The starting design is a 66-residue helical minibinder modelled against a gene transfer agent family protein from Erythrobacteraceae. It lays its fourth helix across two helical stretches of the target, with support from its third helix.

Target sequence: MTRSANAMRGEAEFGIDGQTCLLRPSFENLVAAEEEIGSLFALVERASEGAITVSEITALLWHCIEPGPRPSREDVGKAVLECGLVEAIKPVRTILAQVLQGQT

Starting design: SMEEVLSLTPEEGVEKIKSFGPNGLAEARKVAKKYKKLAKESGDSEDKREYREAYTMFLLLLIMLQ

A model of the two together, with the target as the first chain:
């Protein structure tokens, strides 16, 4: 059950420079994120304790941005800081919840 | 009881934990650690799977609460 519909499907969104980016936790994107961040299950464990870092948030979001015009890592990081961690953690939780539950 | 959340949807489980008040989060963390330990210590593969599924459910609930 994959689609590109906004908010309807449980895919996440994140705003960068006034544009809404779709976040797709595909197999390819998640493997790339693991190569950089380390085990996503360990990241879930840290997130469950409230111990996730700005750099981990930024990296996960960057890797999951919909293919196409991908912003620079720096622009994603700026957007995370501008919206604040309370807002930036929300799409990360959606991605990690999908990692735990799998796609049907 | 806290283990009741395992028979609920994730959304219902979050609300159940919140209904315990401030102690609910700490209790959910303790139960999650219990299942993590049981999954590591169990020799039976079906038991390990069951305990890991319970642990995973609690991790999901903890993420949703934060």
């Amino acid at each position: 059950m994959t689609r590109s519909a906004n908010a309807m499907r449980g895919e996440a969104e994140f705003g960068i420079d006034g544009q809404t980016c779709l976040l797709r936790p595909s197999f390819e994107n998640l493997v790339a994120a693991e190569e950089e961040i380390g085990s996503l299950f360990a990241l879930v464990e840290r997130a469950s304790e409230g111990a996730i870092t700005v750099s981990e948030i930024t990296a996960l979001l960057w890797h999951c941005i919909e293919p196409g015009p991908r912003p620079s890592r720096e622009d994603v990081g700026k957007a995370v800081l501008e919206c604040g961690l309370v807002e930036a953690i929300k799409p990360v939780r959606t991605i990690l919840a999908q990692v735990l539950q799998g796609q049907t | 009881s806290m283990e009741e959340v395992l028979s609920l949807t994730p959304e219902e489980g979050v609300e159940k934990i919140k209904s315990f008040g401030p102690n609910g989060l700490a209790e959910a963390r303790k139960v999650a650690k219990k299942y993590k330990k049981l999954a590591k210590e169990s020799g039976d593969s079906e038991d390990k799977r069951e305990y890991r599924e319970a642990y995973t459910m609690f991790l999901l609930l903890l993420i949703m609460l934060q």

The binder's Tyr55, Leu59, Leu60 and Ile63 cover a largely nonpolar target surface that includes Phe41, Val44, Ala47, Ala97 and Leu100. Around this patch, binder Lys36 forms a salt bridge with target Glu45, while binder Arg29 and Gln66 hydrogen bond to the backbone of target Ser48. All structures and binding outcomes here are computed predictions, not measurements.

Trial 1 makes M57F and M64D in the fourth helix, and the pair ranks far better than the start, becoming the current lead. Neither methionine has a lasting target contact, nor does the new Phe57, but Asp64 forms a salt bridge with target Arg93. That charge pairing is a plausible source of the gain, though the two substitutions are not tested separately.

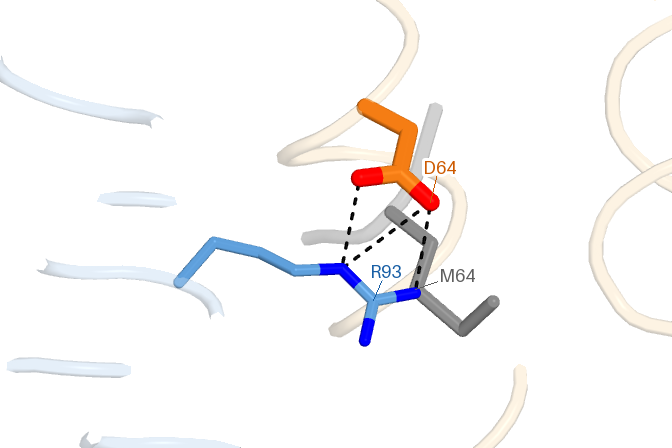
M64D beside target Arg93, with the old side chain in gray, the new one in orange and target residues in blue. Dashes in these pictures mark polar contacts in a single prediction; the description keeps to bonds found in a majority of the models.

Trial 2, Q66N, is strongly disfavored by the calculation. The binder's terminal glutamine hydrogen bonds to the backbone of target Ser48. Asparagine, one carbon shorter, keeps that bond, adds another to the backbone of target Ala47 and touches Gly50, so the contacts do not explain the loss.

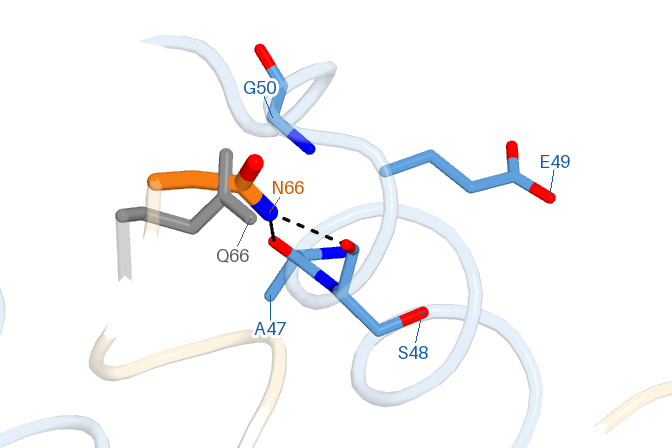
Q66N with target Ala47, Ser48, Glu49 and Gly50.

In trial 3, L60V and L62N make the modelled interface deteriorate sharply. Binder Leu60 spans target Arg93, Ala97 and Leu100, whereas the smaller valine reaches only Arg93. Binder Asn62 still rests against target Ser48, as the leucine does. Lost nonpolar coverage is a likely cost, but either substitution could contribute.

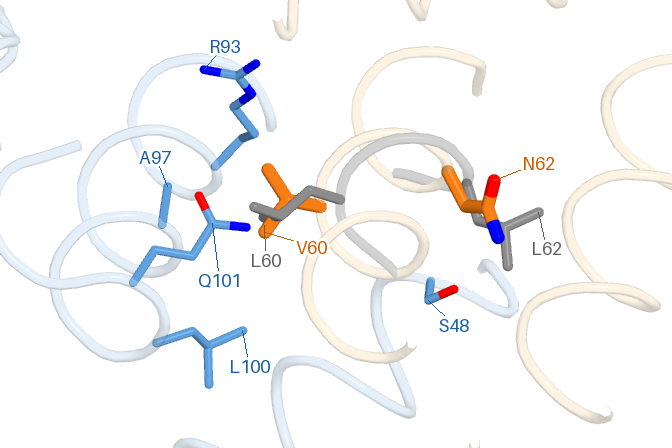
L60V and L62N with target Ser48, Arg93, Ala97 and Leu100.

Trial 4 introduces T56F, which is predicted to stabilize the complex and is carried forward. The binder's threonine already touches target Phe41 and Leu100. Phenylalanine keeps both and extends to target Gln103 and Thr104, suggesting that a large ring fills this hydrophobic site better than a small polar side chain.

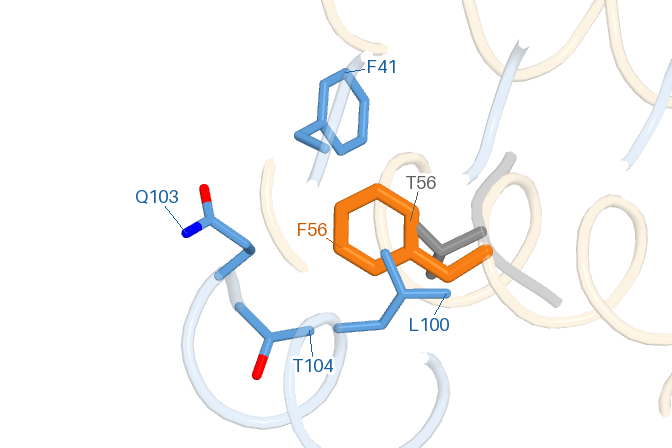
T56F with target Phe41, Leu100, Gln103 and Thr104.

Trial 5 combines E53K, I63Q, D64E and Q66F, and ranks far worse. The binder cannot be placed reliably, so its new contacts are unknown. In the current lead, Ile63 sits against target Ala47, Ser48 and Arg93, Asp64 pairs with that arginine, and Gln66 bonds to the target backbone. Changing all three may unseat this end of the binder.

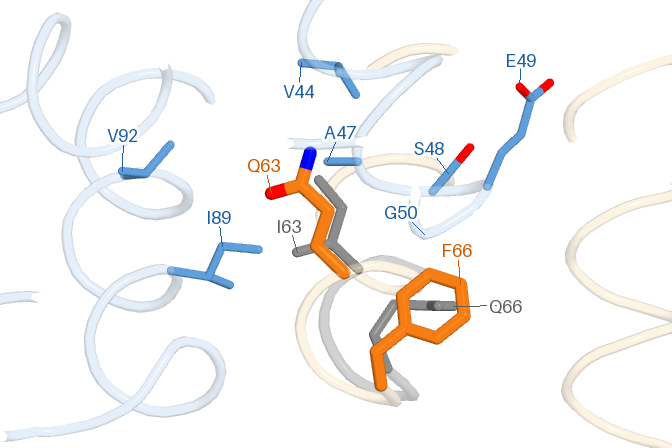
I63Q and Q66F with target Val44, Ala47, Ser48 and Gly50.

Trial 6 pairs G13A with E53K and is favored by the calculation, so both join the current lead. Binder position 13, in the second helix, has no regular target contact either way, and position 53 touches target Thr104 before and after the charge reversal. Alanine generally suits a helix better than glycine, but the contacts leave the gain unexplained.

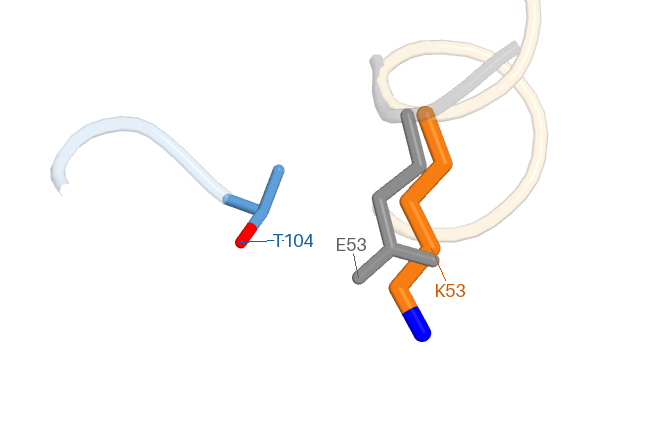
E53K beside target Thr104.

In trial 7, R49K and L59N are predicted to destabilize the complex substantially. Binder position 49 stays out of the interface. At position 59, leucine's nonpolar contact with target Val44 gives way to a hydrogen bond with target Ser48. Binder Lys36 also loses its salt bridge to target Glu45, and a new one between binder Glu11 and target Arg93 apparently fails to compensate.

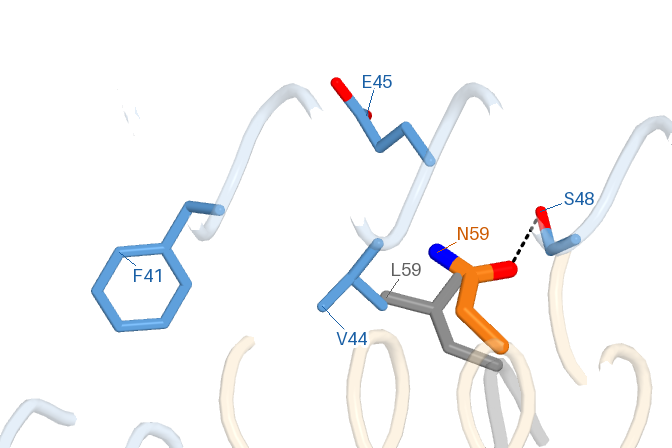
L59N with target Phe41, Val44, Glu45 and Ser48.

Trial 8 tests L59N alone, and it too ranks far worse. The asparagine lies against target Ser48 instead of Val44, this time without the hydrogen bond. The substitution is therefore harmful by itself in this background, probably because position 59 no longer covers Val44, even though binder Phe56 now reaches that residue.

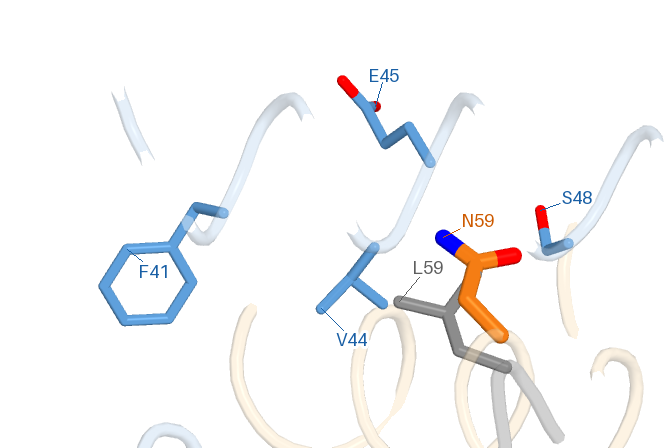
L59N alone, with target Phe41, Val44, Glu45 and Ser48.

With L25K and L59N in trial 9, the modelled interface again deteriorates greatly. Binder position 25 makes no persistent target contact as either residue. Asn59 bonds to target Ser48 but leaves Val44, and the salt bridge from binder Lys36 to target Glu45 disappears. The hydrogen bond seems a poor exchange for these losses.

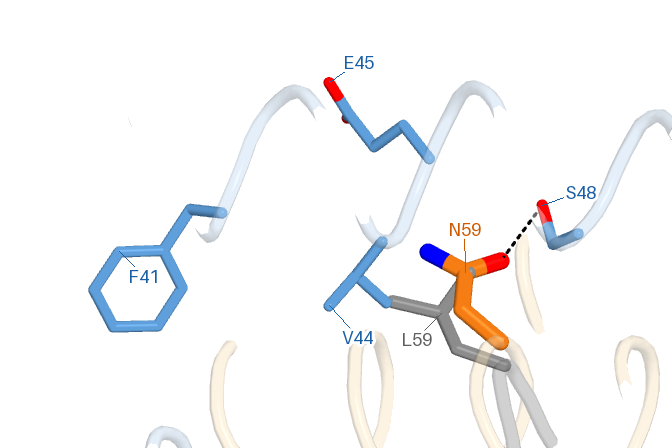
L59N among target Phe41, Val44, Glu45 and Ser48.

Trial 10 brings K53Y, L59V, L60F and L62D, a set heavily disfavored by the calculation. No dependable binding arrangement emerges. The three binder leucines being replaced cover target Val44, Ser48, Arg93, Ala97 and Leu100 between them, so altered shape and added charge may spoil the fit, though no single substitution can be blamed.

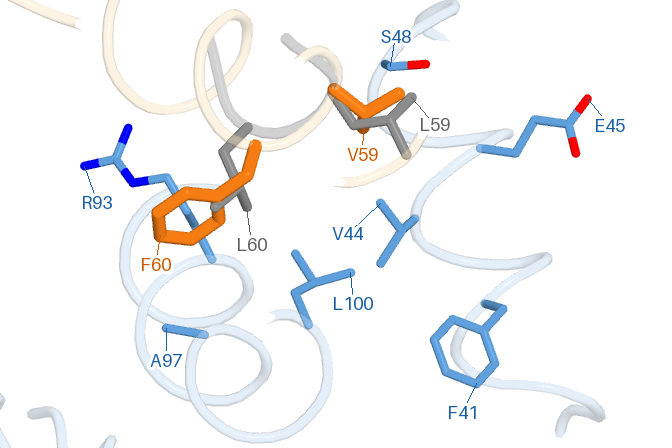
L60F and L59V with target Phe41, Val44, Arg93, Ala97 and Leu100.

Trial 11, K36H with Q66I, ranks far worse than the current lead. The shorter, mostly neutral histidine only grazes target Glu45, where lysine makes a salt bridge. Isoleucine has no side-chain amide to bond to the backbone of target Ser48 and merely brushes that region. Losing two polar links probably accounts for the result.

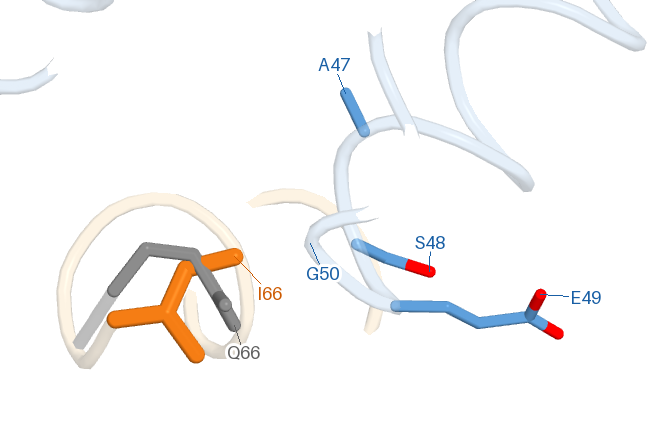
Q66I with target Ala47, Ser48, Glu49 and Gly50.

Trial 12, D44S, leaves the ranking essentially unchanged and is not kept. Neither aspartate nor serine engages the target from this binder loop.

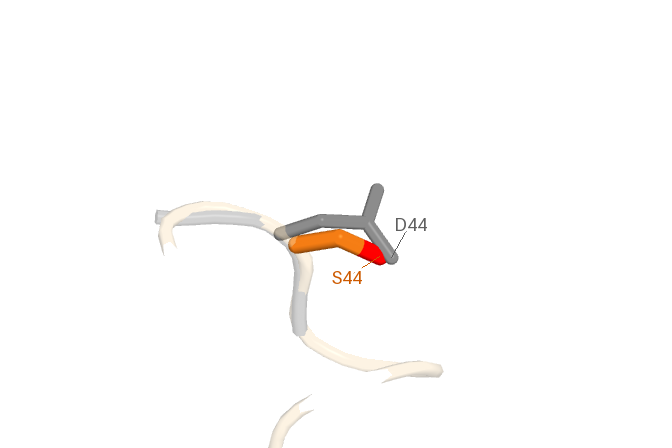
D44S, with no target residue near enough to draw.

Trial 13 makes A39V, G43S, R52V and L59N, and the modelled interface improves, so all four enter the current lead. Binder Val39 reaches target Phe41, which the alanine does not. Binder Val52 skims the same ring, whereas the arginine skims target Gln103 and Thr104, and position 43 remains off the interface. Asn59 now bonds to target Ser48 while also lying against Val44 and Glu45.

Elsewhere, binder Lys33 gains salt bridges to target Glu45 and Glu49, binder Lys36 meets target Phe41, and binder Tyr55 loses its hydrogen bond to Glu45. The accompanying substitutions may let the helices settle so that asparagine adds its bond without giving up Val44, but their separate contributions are unknown.

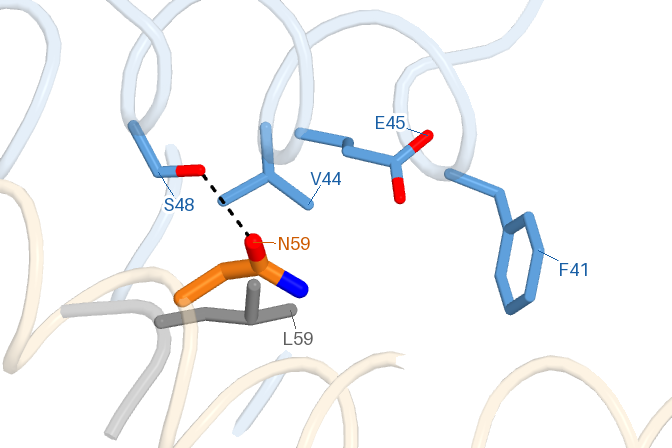
L59N with target Phe41, Val44, Glu45 and Ser48.

In trial 14, F56E and Q66N are predicted to destabilize the complex severely. Binder Phe56 nestles among target Leu40, Phe41, Val44, Val99 and Leu100, while glutamate retains only Leu100 and brings a charge to a nonpolar site. Binder Asn66 keeps the bond to the backbone of target Ser48, but Q66N is costly alone in trial 2, so both substitutions may matter.

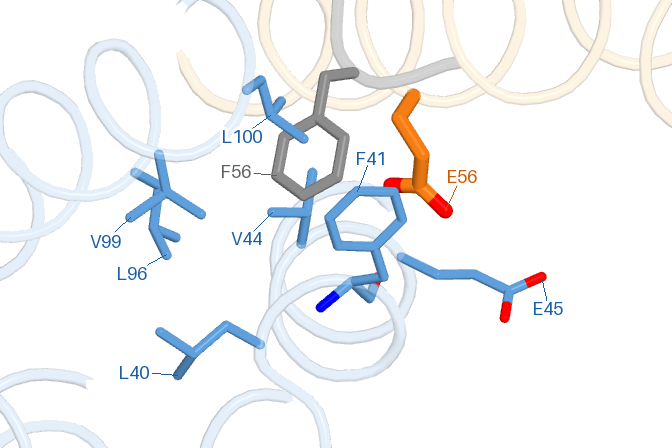
F56E with target Leu40, Phe41, Val44, Val99 and Leu100.

Trial 15, L60Y, ranks far worse. Binder Leu60 fits among target Val44, Arg93, Leu96, Ala97 and Leu100, and with tyrosine the model finds no trustworthy placement. The site probably cannot accommodate a rigid ring, which is consistent with the L60F combination in trial 10.

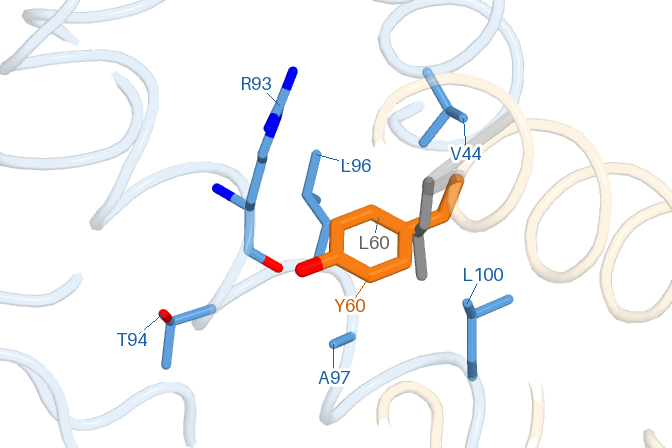
L60Y with target Val44, Arg93, Leu96, Ala97 and Leu100.

Trial 16 combines K33Y, F57L, N59Y and D64E, and the calculation strongly disfavors it. The complex is too uncertain for new contacts to be read. The substitutions remove the binder charge facing target Glu45 and Glu49, put a bulky ring by Ser48, and alter the partners of Leu100 and Arg93. Any of these could contribute.

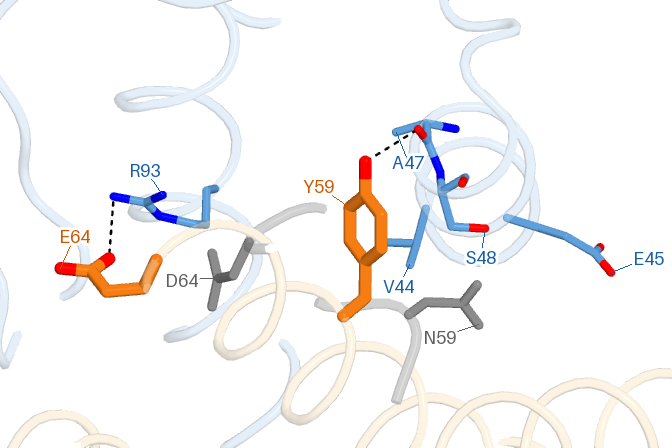
N59Y and D64E with target Val44, Glu45, Ser48 and Arg93.

The best design overall comes from trial 13 and carries G13A, A39V, G43S, R52V, E53K, T56F, M57F, L59N and M64D. It ranks far better than the start, and its interface is predicted with confidence.

Final design: SMEEVLSLTPEEAVEKIKSFGPNGLAEARKVAKKYKKLVKESSDSEDKREYVKAYFFFNLLLIDLQ

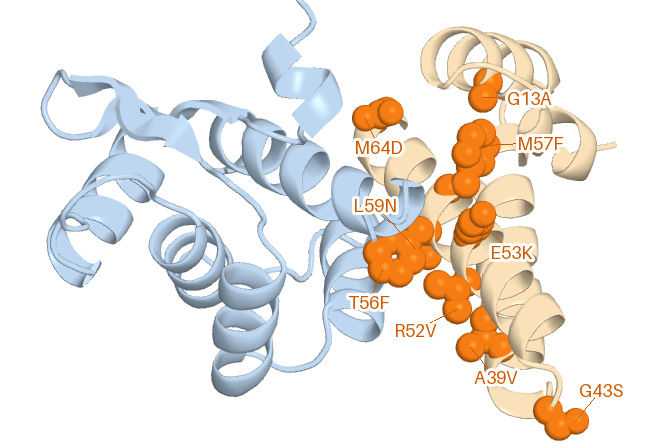
The final complex, with the target in pale blue, the binder in pale orange and side chains that differ from the start as orange spheres.

The predictions favor a hydrophobic center over the target's Phe41, Val44 and Leu100, with phenylalanine at binder position 56 and leucine at 60, flanked by Val39, Tyr55 and Ile63. Around it they favor complementary polar groups: lysines at binder positions 33 and 36 facing the target's acidic Glu45 and Glu49 patch, aspartate at 64 for target Arg93, and glutamine at 66 for the backbone of target Ser48. Binder position 59 suits leucine, and suits asparagine only in the background where it still covers target Val44.

The predictions argue against a smaller or aromatic residue at binder position 60, a negative charge at 56, and replacing Gln66 or the salt-bridging lysines, although several of these warnings rest on combined substitutions.